# Designing a minibinder against a mycobacterial STAS domain

The surface covered by the binder is a patch of helices and an adjoining loop on a STAS domain-containing protein from Mycobacteriaceae. All structures and outcomes described here are computed, with each design judged at its predicted interface; none is measured.

Target sequence: MTSAITAGPLAVTRPGRDRTDRGAFRSRELSATTLLIAAVGEVDASNAGDMVGYVEDHISGYHQLVIDLSKLDFFATDGFTALHTLTVRCSRRGIDWVLVPGPAVARVLRVCDPEGLVTTAGNIVSAVAALARGPHTHLQLAPLAK

Starting binder, 71 residues: GVRVEDLSPVELRKFGSFYKSYQYLQRLQAAKRAGVPLSPQEEEDLRILEEFARNLLAMPGFRATKAEEEQ

Predicted starting complex, target first:
Amino acid sequence: MTSAITAGPLAVTRPGRDRTDRGAFRSRELSATTLLIAAVGEVDASNAGDMVGYVEDHISGYHQLVIDLSKLDFFATDGFTALHTLTVRCSRRGIDWVLVPGPAVARVLRVCDPEGLVTTAGNIVSAVAALARGPHTHLQLAPLAK
Amino acid sequence: GVRVEDLSPVELRKFGSFYKSYQYLQRLQAAKRAGVPLSPQEEEDLRILEEFARNLLAMPGFRATKAEEEQ
Repeated sequence: MTSAITAGPLAVTRPGRDRTDRGAFRSRELSATTLLIAAVGEVDASNAGDMVGYVEDHISGYHQLVIDLSKLDFFATDGFTALHTLTVRCSRRGIDWVLVPGPAVARVLRVCDPEGLVTTAGNIVSAVAALARGPHTHLQLAPLAK
Repeated sequence: GVRVEDLSPVELRKFGSFYKSYQYLQRLQAAKRAGVPLSPQEEEDLRILEEFARNLLAMPGFRATKAEEEQ
């Protein structure tokens, strides 16, 4: 019975006010199966792990994920390492995901992911379209996955 | 720094998709050691790549084991 007592039907979590240059993570349901997680501010060594934890805390019940980092002012390579961790964990859970990188993240991806292993889209609408096509499922001749 | 040409075949396979990034890092470091001026973009690339290389090499299980090198 404890699940009915859980406070906060809204996921209202922010980093401390004294660190206004740090990232703030938020989530929004795009559909019954698709979660959006967005960040603002900065992602670096001090909060890259929090980004992974935030995804894990909110992803239950979804099998598609859009991560929107387009509003970040700064993205350290610790953030890229966190994205790699997410790739592995989403794969284990059968979760397809797409990144919306923005300028700060794109700069890091250009040098750290030159082969494009992280699937990206230019905006949320394009990311949703990519998830509907299933980047890996479009390479098969198998029956429709539905 | 470590030159990409000095990596063993096992280490190269472990880098996988990061191989091109590491190779670029080595070229930028060599240019800087030789006194060749880097462009502003190349200076930023170098800073990013040095940070990435440190983070990648610190990850558990990244480096080849002795058994893997003997295969």

The starting design has no reliable placement on the target. It serves as the current lead at the outset. Each variant is made from and compared with the current lead, and its mutations are carried forward only if it does better.

## The binder's first and second helices

With alanine in place of Ser21 in the binder's first helix and arginine in place of Phe52 in its second, the predicted verdict is weaker binding. A small hydroxyl is lost and an aromatic ring gives way to a charge, but neither design docks reliably, so contacts cannot explain the decline.

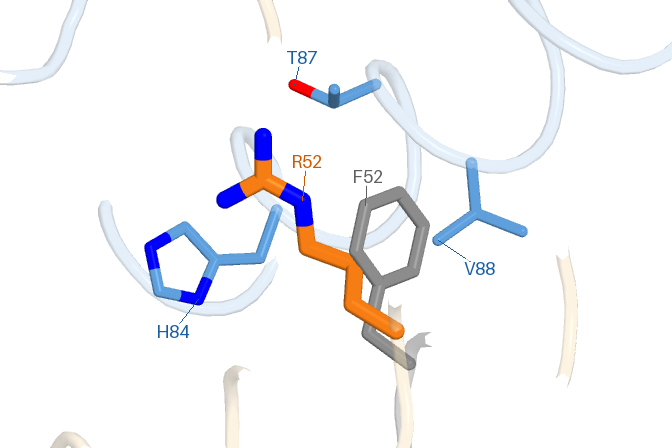
Arginine in place of Phe52 near target His84, Thr87 and Val88, with the old binder laid onto the new pose; old side chains are gray, new ones orange and target residues blue. Dashes in these pictures mark polar contacts in a single prediction; the text follows the consensus of the predictions, so the two can differ.

According to the structural model, leucine in place of Phe18 in the first helix, with glutamate in place of Asp45 in the second, decreases binding. The mutations preserve hydrophobicity and charge, respectively, while altering shape. The placement remains too uncertain to blame either.

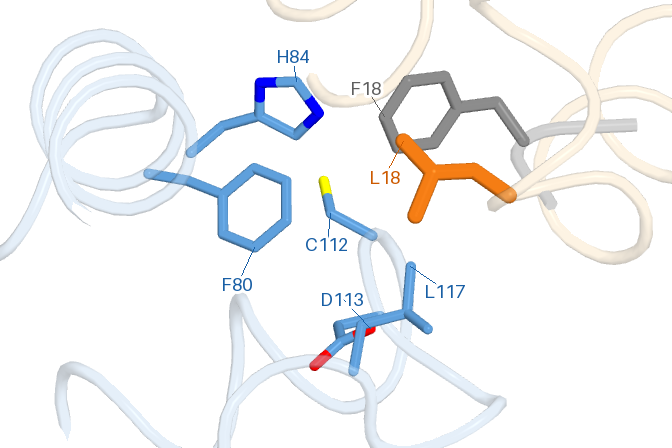
Leucine in place of Phe18, with target Phe80, His84 and Cys112.

Given methionine in place of Ile48 and tyrosine in place of Glu51, both in the second helix, predicted binding stays about level. Neither the more flexible chain nor the added ring settles the binder, and the starting design remains the current lead.

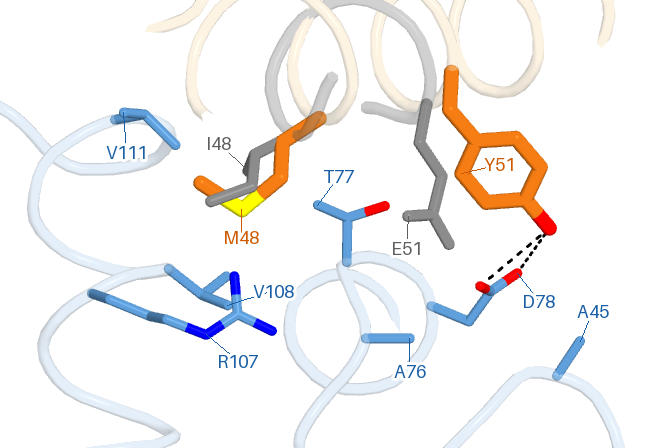
Methionine in place of Ile48 and tyrosine in place of Glu51, with target Thr77, Asp78, Arg107 and Val111.

Modeling suggests that, with aspartate in place of Glu44 in the second helix, the binder roughly retains its affinity. The shorter acid forms a salt bridge with target Arg107, where the parent has no dependable contacts to compare. This brings no clear advantage, and the mutation is not kept.

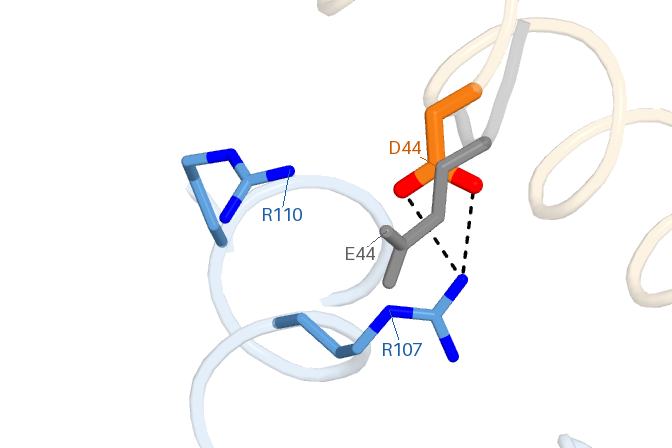
Aspartate in place of Glu44, with target Arg107 and Arg110.

## The target surface from Thr77 to His84

For alanine in place of Arg47 and serine in place of Asn55, both in the second helix, the computed verdict is improved binding. The binder now has a defined placement. Ser55 rests against target Thr77 and Asp78 and hydrogen-bonds to both, including the Asp78 backbone, while Ala47 makes no lasting contact. A small hydroxyl plausibly suits this polar edge, although removing a positive charge may also help. The pair is carried forward as the current lead.

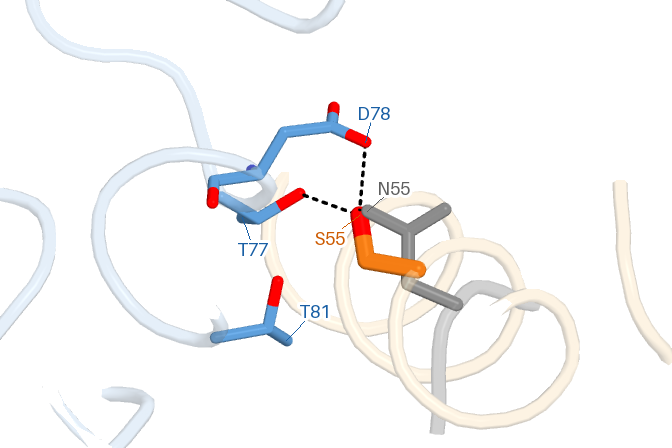
Serine in place of Asn55, with target Thr77, Asp78 and Thr81.

In the structural model, arginine in place of Phe18 with lysine in place of Glu44 greatly decreases binding. In the current lead, Phe18 lies against target Phe80 and His84, and Glu44 pairs with Arg107; the variant no longer docks reliably. A charge probably substitutes poorly for ring-to-ring packing, but this pair cannot separate the two effects.

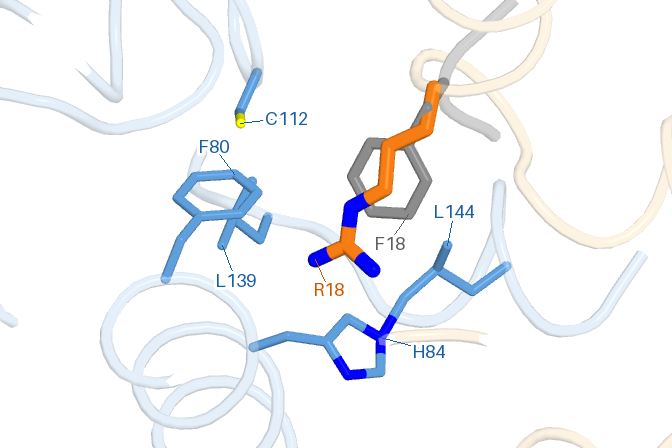
Arginine in place of Phe18, with target Phe80, His84 and Cys112.

Predicted binding, given glutamate in place of Asp45 and tyrosine in place of Phe52, drops. Beforehand, Asp45 forms a salt bridge with target Arg110 and touches Val111, while Phe52 nestles among Thr77, Phe80, Thr81 and Cys112. Afterwards the placement is uncertain. The longer acid or the added hydroxyl may disturb a close fit.

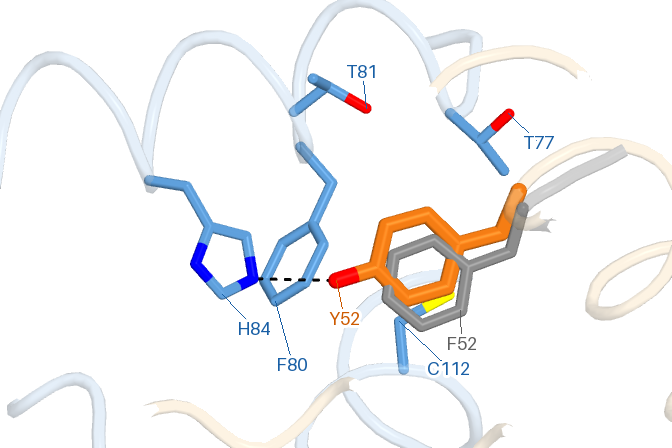
Tyrosine in place of Phe52, with target Thr77, Phe80, Thr81 and Cys112.

Modeling suggests that, with glutamate in place of Lys20 in the first helix and tyrosine again in place of Phe52, the binder loses affinity. Lys20 lies against target Glu115 in the current lead, so an acid here could be repelled. The variant has no dependable pose, and suspicion also falls on Tyr52, which it shares with the previous one.

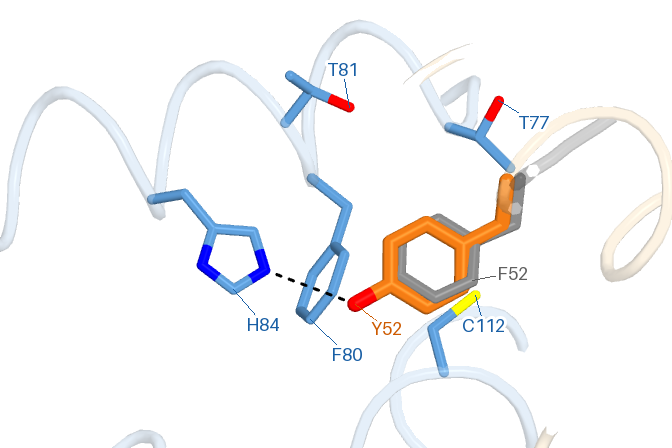
Tyrosine in place of Phe52, with target Phe80, His84 and Cys112.

With leucine in place of Ser55, the predicted verdict is weaker binding. Leucine cannot supply serine's side-chain hydrogen bonds at target Thr77 and Asp78, and the placement becomes unreliable. In this background, those bonds appear to help position the binder.

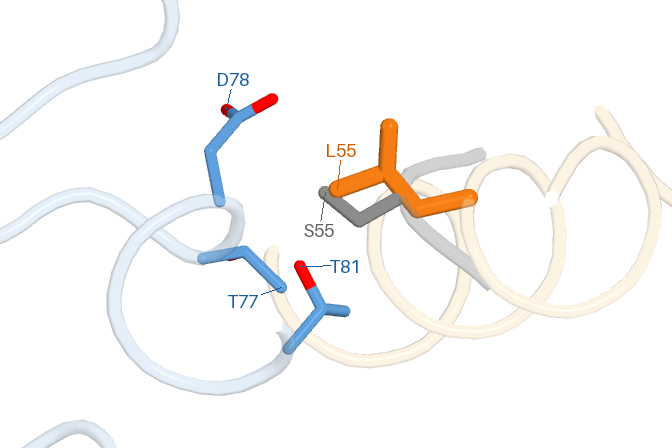
Leucine in place of Ser55, with target Thr77, Asp78 and Thr81.

According to the model, methionine in place of Gln41 and alanine in place of Glu51, both in the second helix, decrease binding. Gln41 only grazes target Arg110, whereas Glu51 leans on Thr77 and hydrogen-bonds to it through the backbone. Alanine removes a negative charge near target Asp78, yet the variant lacks a settled pose; lost packing may outweigh that relief.

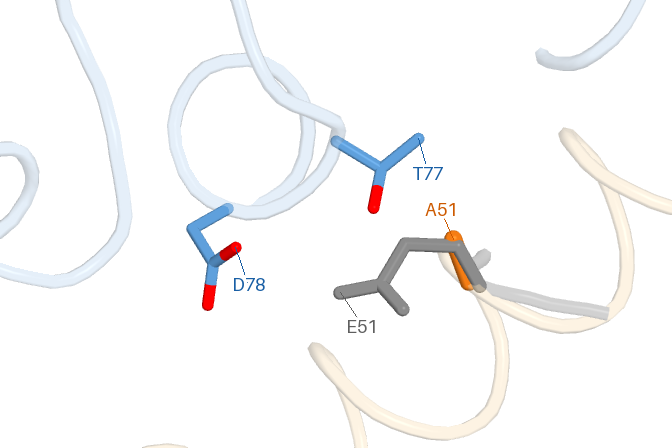
Alanine in place of Glu51, with target Thr77 and Asp78.

Given tyrosine in place of Phe15 in the first helix and leucine in place of Ser55, computed binding rises sharply. Leu55 lies against target Thr77 and Asp78 without serine's hydrogen bonds. Binder Lys14 gains contact with target His84, and Glu44 a salt bridge with Arg110, while Glu51 loses its backbone bond to Thr77.

Since Leu55 alone is unfavorable, Tyr15 makes the difference in this pairing. Neither ring at position 15 touches the target consistently, so the effect may be indirect, perhaps through how the helices sit. This variant becomes the current lead.

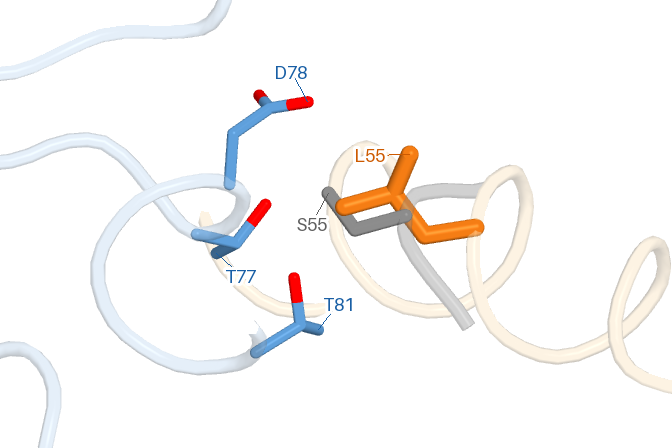
Leucine in place of Ser55, with target Thr77, Asp78 and Thr81.

## The target's His84, Val111 and Glu115 loop

Modeling suggests that, with serine in place of Lys14 in the first helix, the binder gains affinity. Lysine presses against target His84, whereas serine only brushes His84 and Leu117. Binder Leu55 now also reaches target Thr81, although Ser21 loses a hydrogen bond to the Cys112 backbone. Removing a long, charged chain may let the binder settle better. Ser14 joins the current lead.

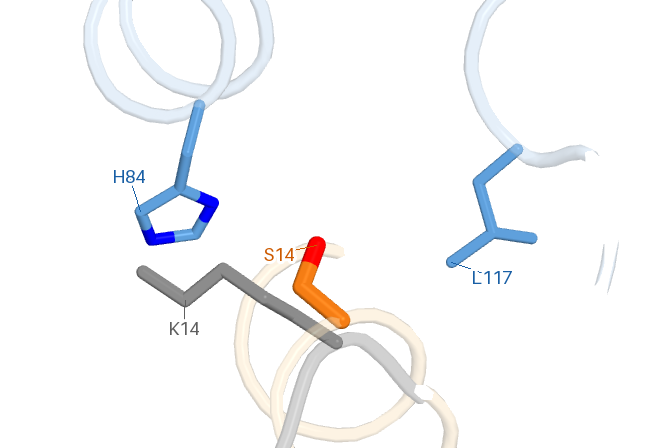
Serine in place of Lys14, with target His84 and Leu117.

For arginine in place of Leu49 in the second helix, the predicted verdict is much weaker binding. Both side chains contact target Val111, but a charged group is probably a poor partner for this nonpolar residue. The effect extends to the first helix: Ser17 and Lys20 lose their packing against target Glu115, and Ser17 exchanges its bond to that residue's backbone for another hydrogen bond to Glu115.

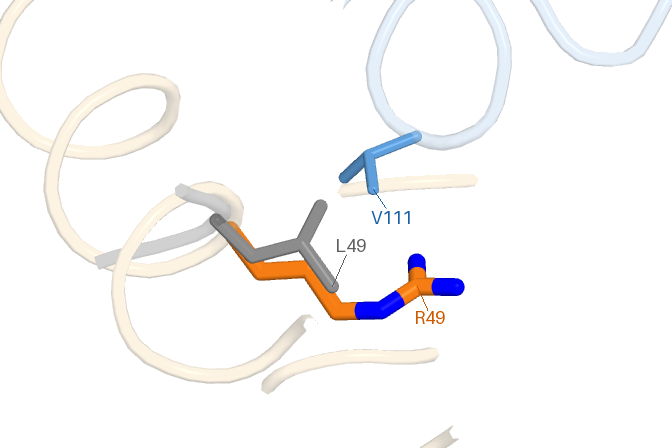
Arginine in place of Leu49, with target Val111.

In the structural model, glycine in place of Ser14 with methionine in place of Leu55 greatly decreases binding. Contacts do not explain this: Gly14 still skims target His84 and Leu117, and Met55 still meets Thr77, Asp78 and Thr81. Glycine may loosen the helix, or flexible methionine may fit less snugly.

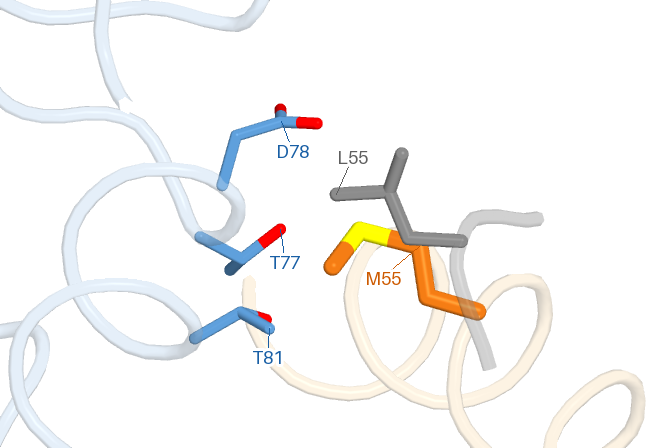
Methionine in place of Leu55, with target Thr77, Asp78 and Thr81.

Predicted binding, given aspartate in place of Glu44 in this background, stays about level. Either acid forms a salt bridge with target Arg107, so length seems to matter little here. The current lead keeps Glu44.

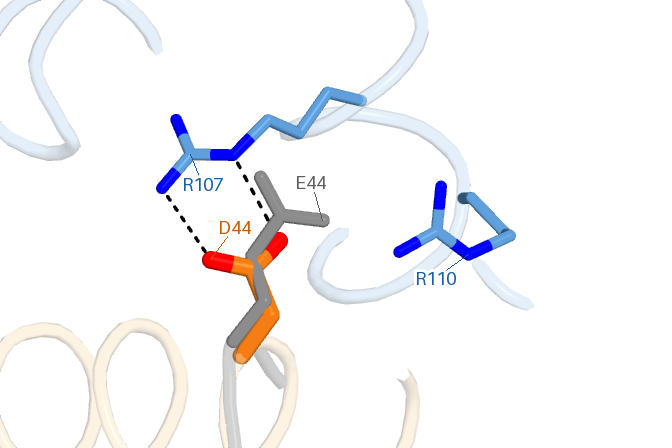
Aspartate in place of Glu44, with target Arg107 and Arg110.

Modeling suggests that, with asparagine in place of Lys20 and valine in place of Leu49, the binder loses much of its affinity. Lysine's packing and salt bridge with target Glu115 give way to a hydrogen bond, and binder Ser17 loses its bond to the Glu115 backbone. Val49 still touches target Val111, but is shorter and less suited to a helix. Either mutation could loosen the hold on the loop.

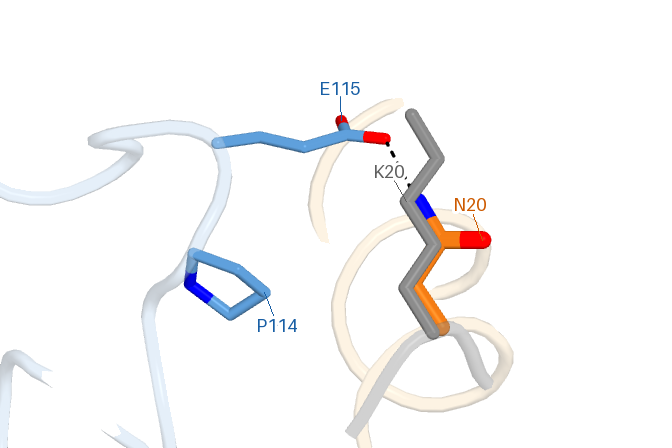
Asparagine in place of Lys20, with target Pro114 and Glu115.

## The target's arginines and the patch around Phe80

With tryptophan in place of Tyr15 and methionine in place of Glu44, the computed verdict is much weaker binding. Tyrosine's slight contact with target His84 disappears, and Met44 only grazes Arg107 where glutamate forms a salt bridge. Binder Arg13 gains contact with target Leu117, and Ser14 packs against and hydrogen-bonds to His84. These additions do not compensate, and may reflect a first helix shifted by the larger ring.

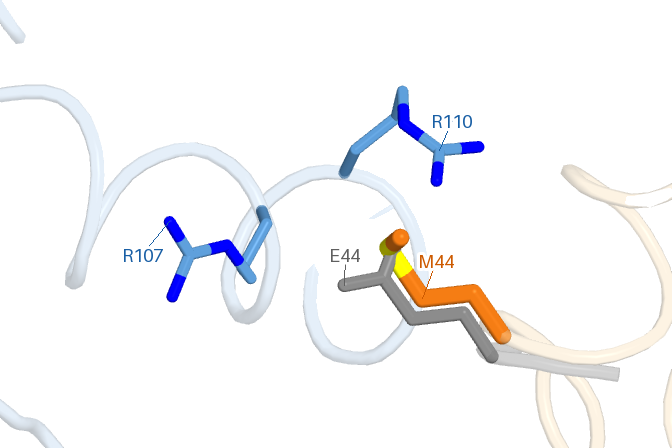
Methionine in place of Glu44, with target Arg107 and Arg110.

According to the model, proline in place of Phe18 with asparagine in place of Phe52 greatly decreases binding. Both positions lose contact with target Phe80. Pro18 only skims His84 and Cys112, while Asn52 retains Thr77 and Cys112; binder Tyr15 moves against His84. Loss of aromatic packing is a likely cause, and proline may also distort the helix.

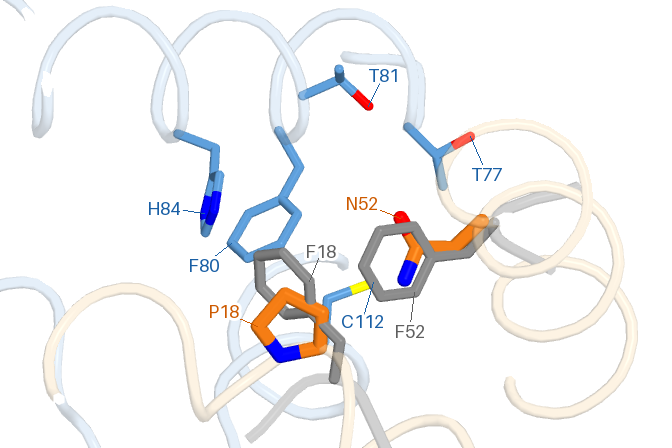
Proline in place of Phe18 and asparagine in place of Phe52, with target Thr77, Phe80, His84 and Cys112.

Given lysine in place of Glu44, predicted binding stays about level, and the current lead is unchanged. The salt bridge with target Arg107 disappears, and lysine makes no lasting contact. That bridge therefore seems dispensable here, which points toward Arg18 and Trp15 as the likelier liabilities in the earlier pairs involving position 44.

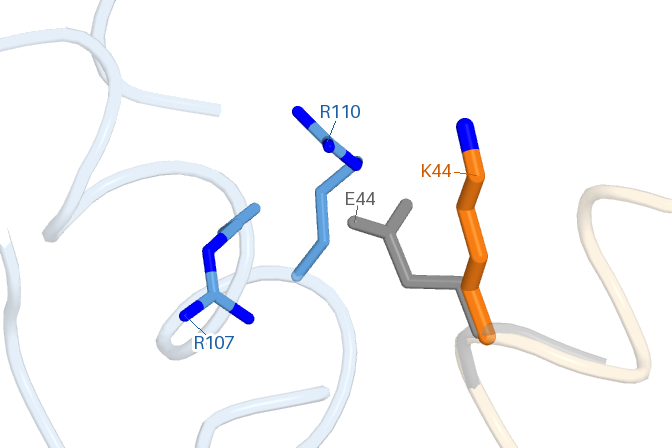
Lysine in place of Glu44, with target Arg107 and Arg110.

## The whole interface

The best design carries serine in place of Lys14, tyrosine in place of Phe15, alanine in place of Arg47 and leucine in place of Asn55. It is predicted to bind far better than the starting design, with a confidently modelled interface.

Final binder: GVRVEDLSPVELRSYGSFYKSYQYLQRLQAAKRAGVPLSPQEEEDLAILEEFARLLLAMPGFRATKAEEEQ

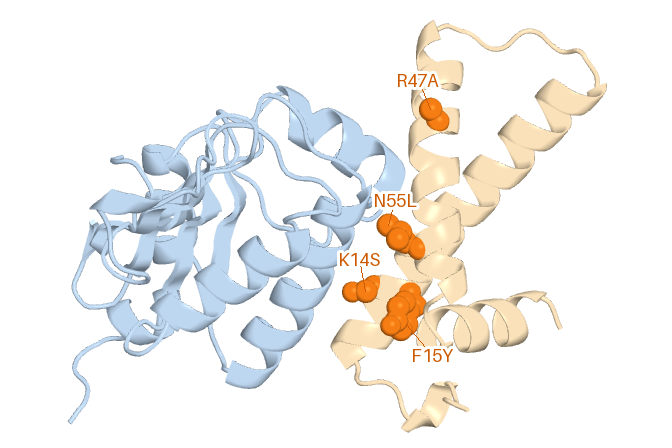
The final complex, with the target pale blue, the binder pale orange and side chains that differ from the start as orange spheres.

The predictions favor a nonpolar center: binder Phe18 against target Phe80 and His84, Phe52 against Thr77, Phe80 and Cys112, and Ile48 and Leu49 against Val111. Every variant that replaces either phenylalanine fares worse, although each carries a second mutation.

Around this center, the favored design pairs binder Lys20 with target Glu115 and Asp45 with Arg110, while Ser17 and Ser21 hydrogen-bond to the backbones of Glu115 and Val111. At the margins, binder Val10 and Glu11 cover target Val88, Glu51 meets Thr77, and Met59 meets Thr81. Leu55 spans target Thr77, Asp78 and Thr81, but is favored only alongside Tyr15. Serine is preferred to lysine at binder position 14, whereas position 44 tolerates either charge.

The predictions argue most directly against arginine at binder position 49. With less certainty, they also discourage polar or charged replacements for the two phenylalanines, loss of the positive charge at 20, tryptophan at 15, and glycine or proline at the contact positions of the first helix.